Editing a nanobody against an Actinomycetota virulence factor domain-containing protein

Target sequence: MSRRRTAELVVIWWRDIPAQVNAQLGRERHQIVLPERFQRAIDRAKRKAGITTAAADVAQWRRRSRPLTGDPAEAAAGEARRLEELYDRSRLARIAANGGHDPAGAESPHDTAPAASSPTPPSPEEIP

Starting nanobody, numbered sequentially: EVQLVESGGGLVQAGGSLRLSCVASGISDSSHYMAWYRQPPGNERDWVATIRPSGITTADSVKGRFTVSRDNAKNTLYLQMNSLEPEDTATYYCWDMWDIIWGQGTLVTVSS

Predicted starting complex, target first:
């Protein structure tokens, strides 16, 4: 059998704010949505950035992935805990106040070796 | 891989109702975050409603007329549209946060 079943850990970001951790092996999926304070930070960041259209909003979502080792469910839980610790309330507040950009130039693990990222959402003209 | 397919669009008179469906295939569980958007002719795509773990949010322009629901067993997101107005004419799209993808769209035309 081919080795198409590579385990993958994915973090979904709105600019520099994480929202969700996904782990996948084949069709096995483990999805952890980060605590509500992350979505509130994203909502505030959208306002600060002047993002008023659906197209502009959707363009900010990024999918950053990397290979994972070990159990996908445990990897997802571990990454979620790491993100919750790294992005405490004061850090989220500063990022949100800066339109979703991390003023410290945050160096998250996903920035060092992004796997094949999600494409830019299609423009309205590309959808029939 | 994962595909989103919208259906249920069509022609309807003002004051009428339609129910749109978005079937997510290629996965075993529904995404926690899904949304409906619409694109009126000649305009940009507008947000309509979002379903997420904390609940459902709906755009002010359709609040009270449009209702979102989900059947997790069928991986299907629904948009119930009541009291339709000509201004609701648009292609309606489903969006999924897991893969950051759009469906192909379903056209709703509301005649006066």
């Amino acid at each position: 059998m081919s080795r198409r079943r590579t385990a993958e850990l994915v973090v979904i970001w709105w600019r520099d704010i994480p929202a969700q951790v996904n782990a996948q092996l084949g069709r096995e999926r483990h999805q952890i949505v980060l605590p509500e304070r992350f979505q509130r930070a994203i909502d505030r960041a959208k306002r600060k950035a002047g993002i008023t259209t659906a197209a502009a909003d959707v363009a900010q979502w990024r999918r950053r992935s990397r290979p994972l080792t070990g159990d996908p469910a445990e990897a997802a839980a571990g990454e979620a805990r790491r993100l919750e610790e790294l992005y405490d309330r004061s850090r989220l507040a500063r990022i949100a106040a800066n339109g979703g950009h991390d003023p410290a130039g945050a160096e998250s693990p996903h920035d060092t070796a992004p796997a094949a990222s999600s494409p830019t959402p299609p423009s309205p003209e590309e959808i029939p | 891989e994962v595909q989103l397919v919208e259906s249920g669009g069509g022609l309807v008179q003002a004051g009428g109702s339609l129910r749109l469906s978005c079937v997510a295939s290629g996965i075993s569980d529904s995404s926690h975050y899904m949304a409906w958007y619409r694109q009126p002719p000649g305009n940009e795509r507008d947000w309509v409603a979002t379903i997420r773990p904390s609940g459902i949010t709906t755009a002010d322009s359709v609040k009270g007329r449009f209702t979102v629901s989900r059947d997790n067993a069928k991986n299907t997101l629904y948009l119930q549209m009541n009291s339709l107005e000509p201004e609701d004419t648009a292609t309606y799209y489903c969006w999924d946060m897991w893969d950051i993808i759009w469906g192909q769209g379903t056209l709703v035309t509301v005649s006066s």

All structures and outcomes here are computational predictions rather than measurements.

1. The binder with S31F was predicted to underperform the starting design, which remained the template. S31, in the binder's CDR1, had only grazed target Q31, and the variant had no reliable pose. A bulky aromatic ring may have been a poor fit at this polar edge.

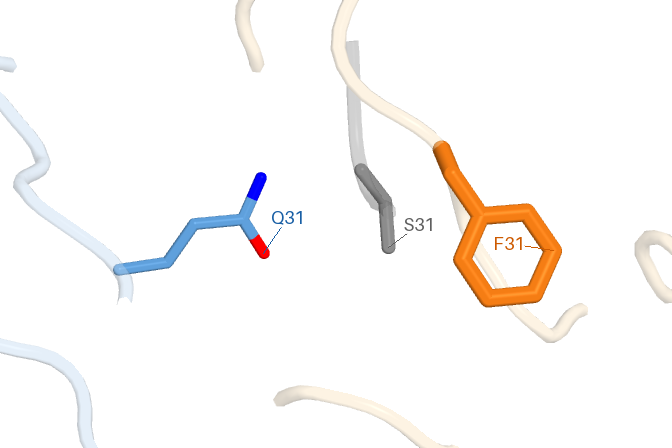
S31F near target Q31, with the old side chain gray, the new one orange and target residues blue. Dashes in these pictures mark polar contacts in a single prediction; some don't hold up in repeat predictions, and the text doesn't count them.

2. G26L/R52L: predicted binding deteriorated sharply versus the template. Binder G26 in CDR1 had lightly touched target R27, while binder R52 in CDR2 had rested against target Q39. The variant could not be placed with confidence, and the effects of losing glycine's flexibility and arginine's charge could not be separated.

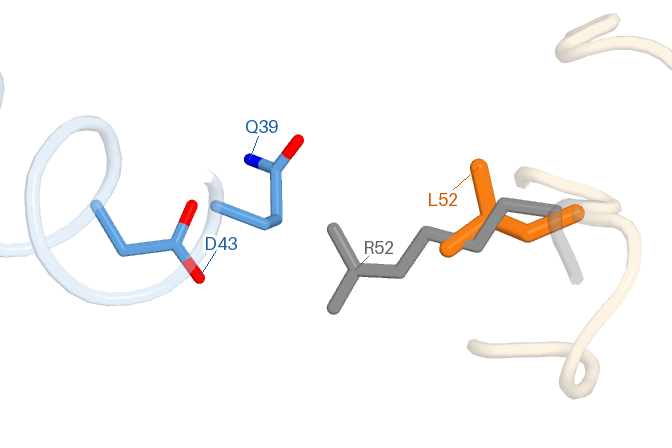
R52L, overlaid on the earlier pose, with target Q39 and D43.

3. Predicted binding under H32D was greatly improved, and this variant became the template. In CDR1, the histidine had hydrogen-bonded to target Q31 and leaned on Q31 and V33. Aspartate kept the backbone hydrogen bond and packing with Q31 but gave up the other bond and the V33 contact, while binder W98 picked up target H30. These contacts did not readily explain the gain, though a small acidic residue may have suited an arginine-rich target.

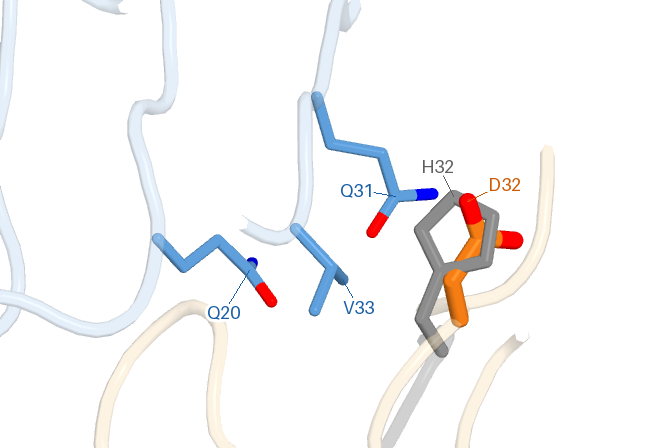
H32D with target Q20, Q31 and V33.

4. With S30T/Y33M, the binder was expected to fall far short of the template. Both sites lay in CDR1, where S30 had made a backbone hydrogen bond to target Q31, and Y33 had lain against target V33 and Q39, hydrogen-bonding to the latter. No dependable pose emerged. Methionine lacks tyrosine's ring and hydroxyl, but the threonine could also have contributed.

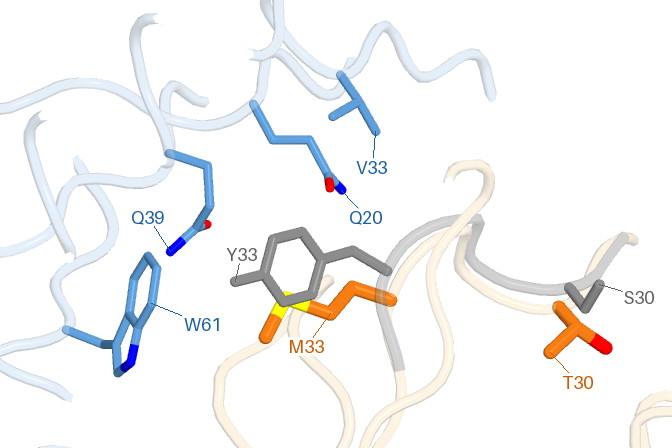
S30T/Y33M with target Q20, V33, Q39 and W61.

5. The I100K binder was predicted to do much worse than the template. I100, in the binder's CDR3, had nestled against target I12, W61, R62 and R63, and the lysine variant had no trustworthy pose. Putting a positive charge beside a hydrophobic patch and neighbouring arginines was a likely cause.

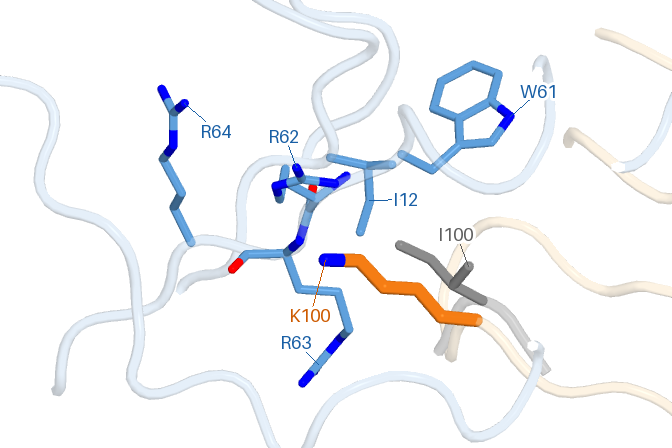
I100K, overlaid on the earlier pose, with target I12, W61, R62, R63 and R64.

6. P53L: modelled binding declined relative to the template. The CDR2 proline had sat against target V33, whereas leucine found no lasting contact. Binder S30 also lost its backbone bond to target Q31, and binder D32 and R52 stopped packing against target Q31 and Q39, respectively. Proline's rigid ring may have helped position the surrounding loops.

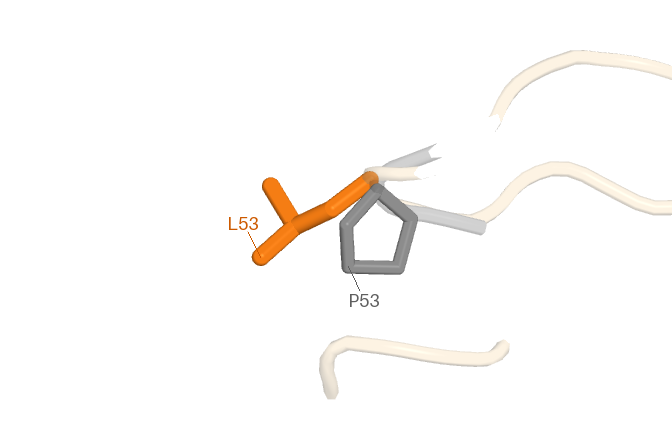
P53L, with the old binder overlaid on the new pose and no target residue close enough to draw.

7. Computed binding under D29F was severely impaired. Binder D29 in CDR1 had only brushed target R29, yet the phenylalanine variant could not be reliably placed. That light contact did not explain the drop, though an acid can attract a nearby arginine without touching it closely.

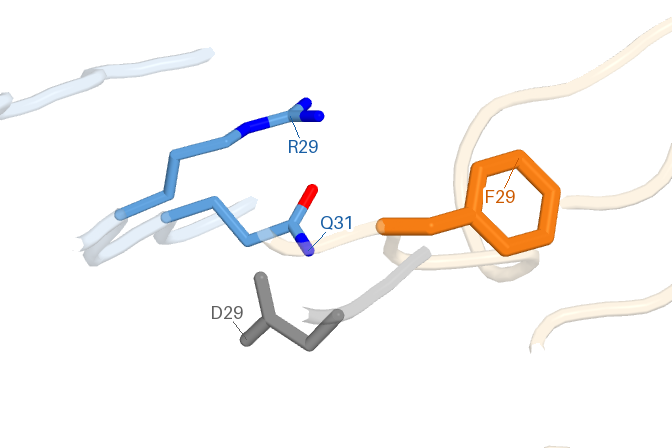
D29F, overlaid on the earlier pose, with target R29 and Q31.

8. With D29R/I100P, the binder trailed the template by a wide predicted margin. The new arginine only skimmed target R29 and Q31, bringing like charges together. The proline retained faint contact with target I12 and W61 and lost isoleucine's packing on R62 and R63. Either edit could have been responsible.

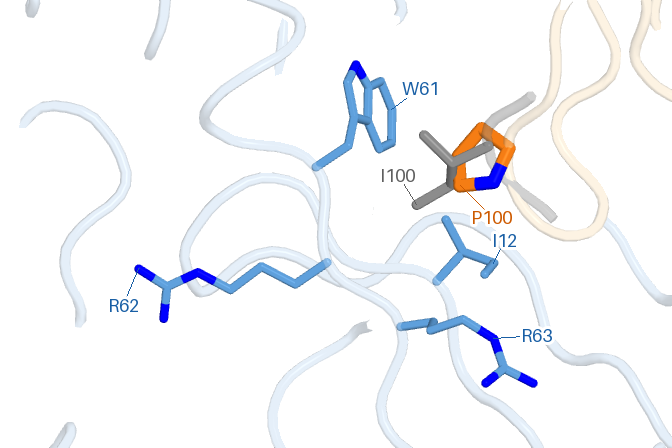
I100P with target I12, W61, R62 and R63.

9. The binder carrying R52A was predicted to underperform the template badly. Shortening this CDR2 side chain removed the group that had lain against target Q39, and no convincing pose remained. As a lone edit, it suggested that arginine's reach or charge mattered here.

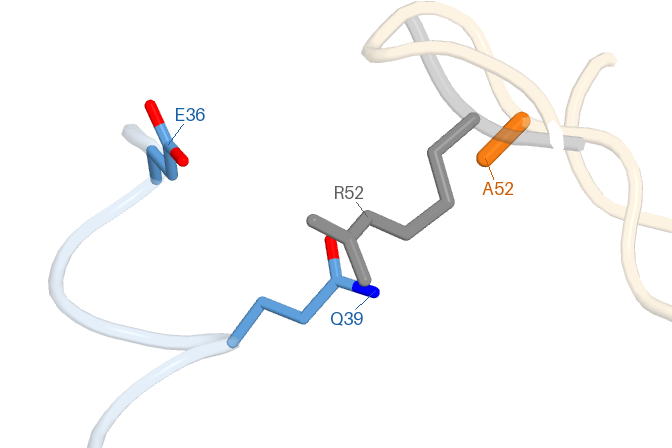
R52A with target E36 and Q39.

10. D96T: predicted binding fell steeply versus the template. Binder D96 in CDR3 had made no persistent target contact, and the variant's pose was uncertain, so the contacts offered no explanation. The aspartate may have supported the loop's shape or charge balance.

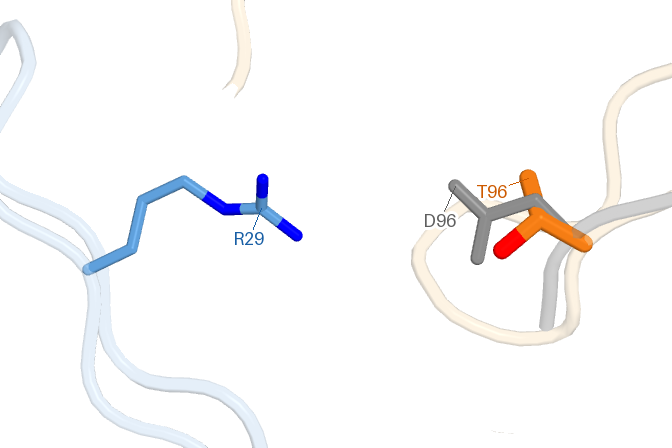
D96T with target R29.

11. Under D29L, binding was expected to be much weaker. Leucine replaced the CDR1 aspartate that had grazed target R29 and, like phenylalanine, gave no reliable pose. Since leucine is much closer to aspartate in size, lost charge or polarity seemed a likelier cause than bulk alone.

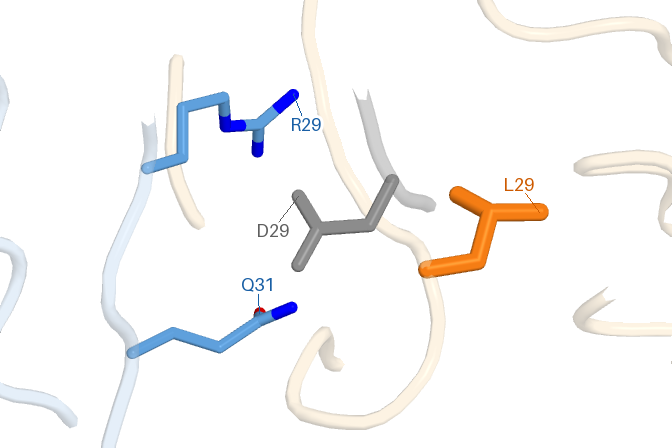
D29L, overlaid on the earlier pose, with target R29 and Q31.

12. With W98Y, the binder was predicted to outperform the template, and it took over that role. The CDR3 tyrosine preserved tryptophan's backbone hydrogen bond to target N22 and its packing on N22, R29 and Q31. It traded packing on target Q24 and H30 for a hydrogen bond to Q24, while binder D99 lost its salt bridge to target R63. An aromatic ring with a polar tip may have suited this polar strand surface.

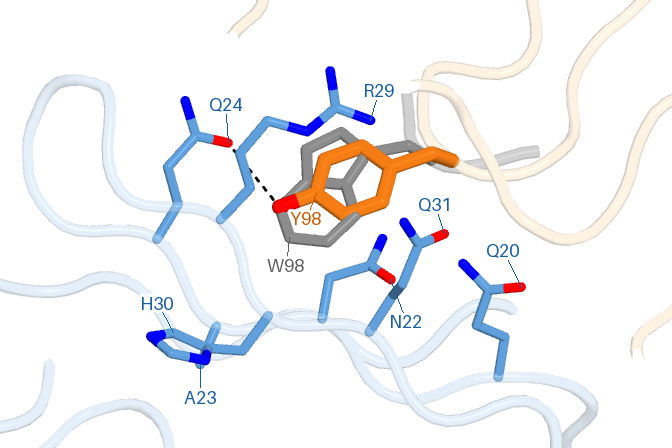
W98Y with target Q20, N22, A23, Q24, R29, H30 and Q31.

13. The S54N binder fell well below the template in predicted binding. The CDR2 serine had both hydrogen-bonded to target E36 and fitted snugly against it. Asparagine kept a hydrogen bond but lost the packing, which suggested that small size mattered, although the contact change was modest for such a drop.

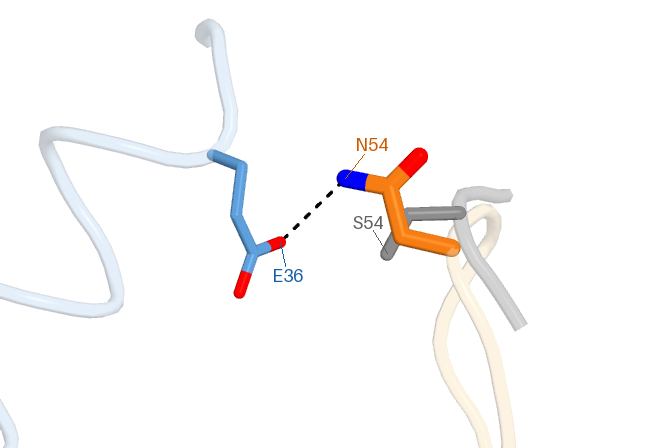
S54N with target E36.

14. R52I: computed binding deteriorated heavily. In this template, binder R52 had formed a salt bridge with target E36 as well as resting on Q39. Isoleucine could not pair with the glutamate, and the variant had no credible pose. Together with the alanine and leucine variants, this pointed to a need for a long, positively charged side chain.

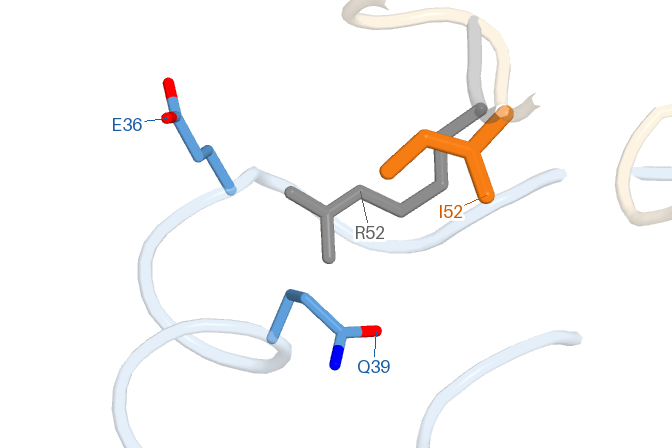
R52I with target E36 and Q39.

15. Predicted binding under D29P/Y33N was strongly impaired. Binder D29 had by now formed a backbone hydrogen bond to target R29, whereas proline made no stable contact. Asparagine merely grazed target Q20, giving up tyrosine's hold on V33 and Q39. Binder S30 and D32 lost their backbone bonds to target Q31, and binder S54 its packing on target E36. CDR1 appeared to have shifted, though neither edit could be singled out.

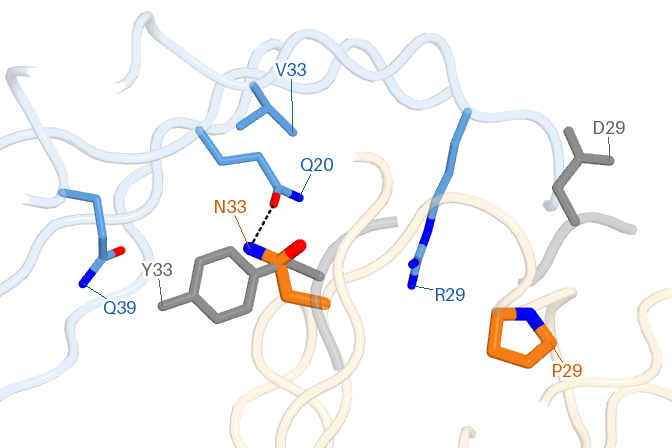
D29P/Y33N with target Q20, R29, V33 and Q39.

16. With I100Q, the binder was expected to perform far below the template. Glutamine touched target W61 and hydrogen-bonded to its backbone, but abandoned I12, R62 and R63. Binder Y98 gained target I12, while binder Y33 lost its V33 packing and Q39 hydrogen bond, and binder M97 lost target A19. A new polar bond apparently could not replace isoleucine's broad hydrophobic fit.

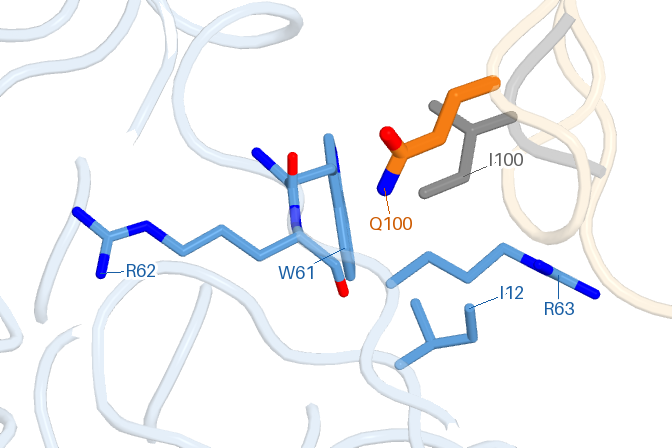
I100Q with target I12, W61, R62 and R63.

17. The binder with M97L/Y98W was predicted to outbind the template and replaced it. In CDR3, leucine kept methionine's packing on target I12, Q20 and W61, but not A19. The restored tryptophan dropped the bond to target Q24, regained H30 and added a backbone bond to R63. Binder D99 recovered its salt bridge to target R63, binder Y33 reached target W61, and binder I100 lost target I12. This variant differed only by M97L from the H32D design, already surpassed in variant 12, so leucine seemed helpful alongside W98, perhaps by filling the hydrophobic patch with a less flexible side chain.

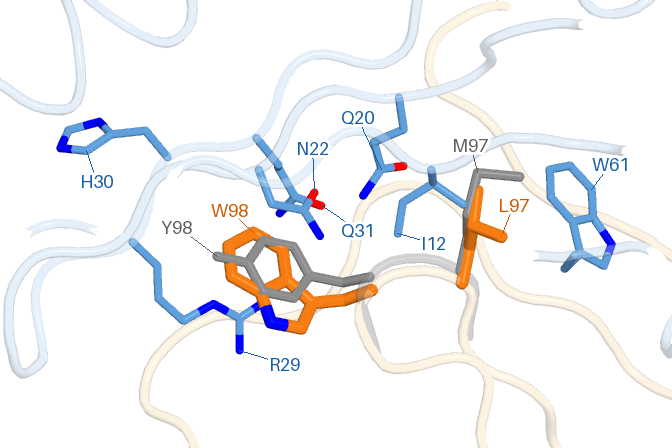
M97L/Y98W with target I12, Q20, N22, R29, H30, Q31 and W61.

18. S31F/P53F: modelled binding dropped sharply versus the template. Binder S31 had brushed target R29 and Q31, while F31 brushed only R29, and binder F53 lost proline's contact with target V33. The backbone bonds from binder S30 and D32 to target Q31 disappeared, as did binder Y33's packing on target V33. Both sites had resisted larger side chains before, so either could have contributed.

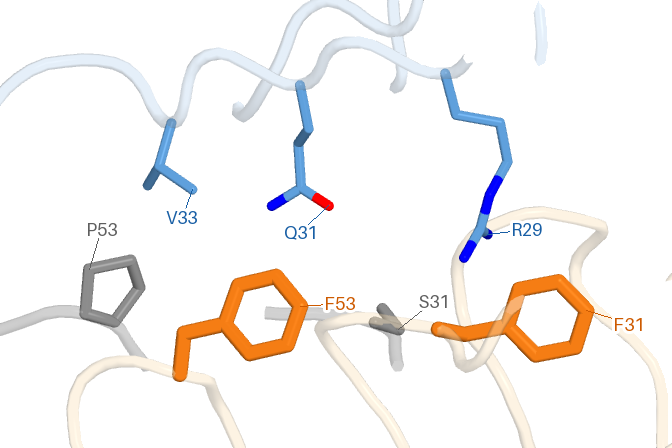
S31F/P53F with target R29, Q31 and V33.

The best design overall was variant 17, carrying H32D/M97L relative to the start. It had a confidently modelled interface and far better predicted binding than the starting nanobody.

Final sequence: EVQLVESGGGLVQAGGSLRLSCVASGISDSSDYMAWYRQPPGNERDWVATIRPSGITTADSVKGRFTVSRDNAKNTLYLQMNSLEPEDTATYYCWDLWDIIWGQGTLVTVSS

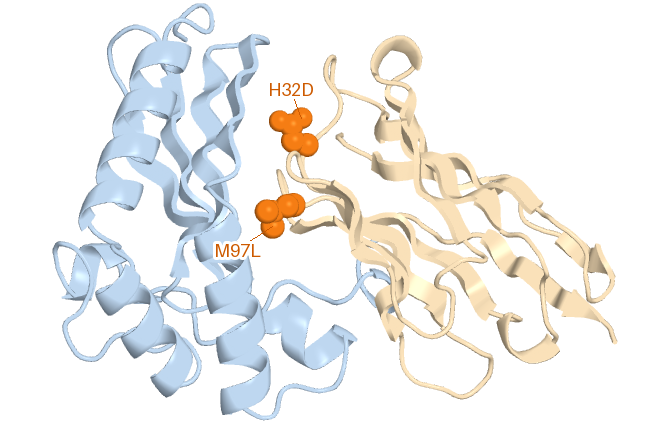
The final complex, with the target pale blue, the binder pale orange and side chains that differ from the start as orange spheres.

For this target, the predictions favored hydrophobic side chains around its I12, V58 and W61. Binder L97 and I100 served this patch, together with the unedited W95, Y37 and W102. An aromatic at binder position 98, either tryptophan or tyrosine, covered target N22, R29 and Q31, with binder D99 beside it able to pair with target R63.

Elsewhere, the predictions favored a small acidic residue at binder position 32 and CDR1 backbone bonds to target Q31. Binder Y33 bridged target V33 and Q39, though it was never edited alone. CDR2 did best with R52's positive charge and S54's small hydroxyl side chain at target E36, and with compact P53 against target V33.

The changes to avoid, by these predictions, were bulk at binder positions 31, 53 and 54, polar or charged residues at 100, and loss of R52. Binder D29 and D96 were also best kept, even though they made little direct contact with the target.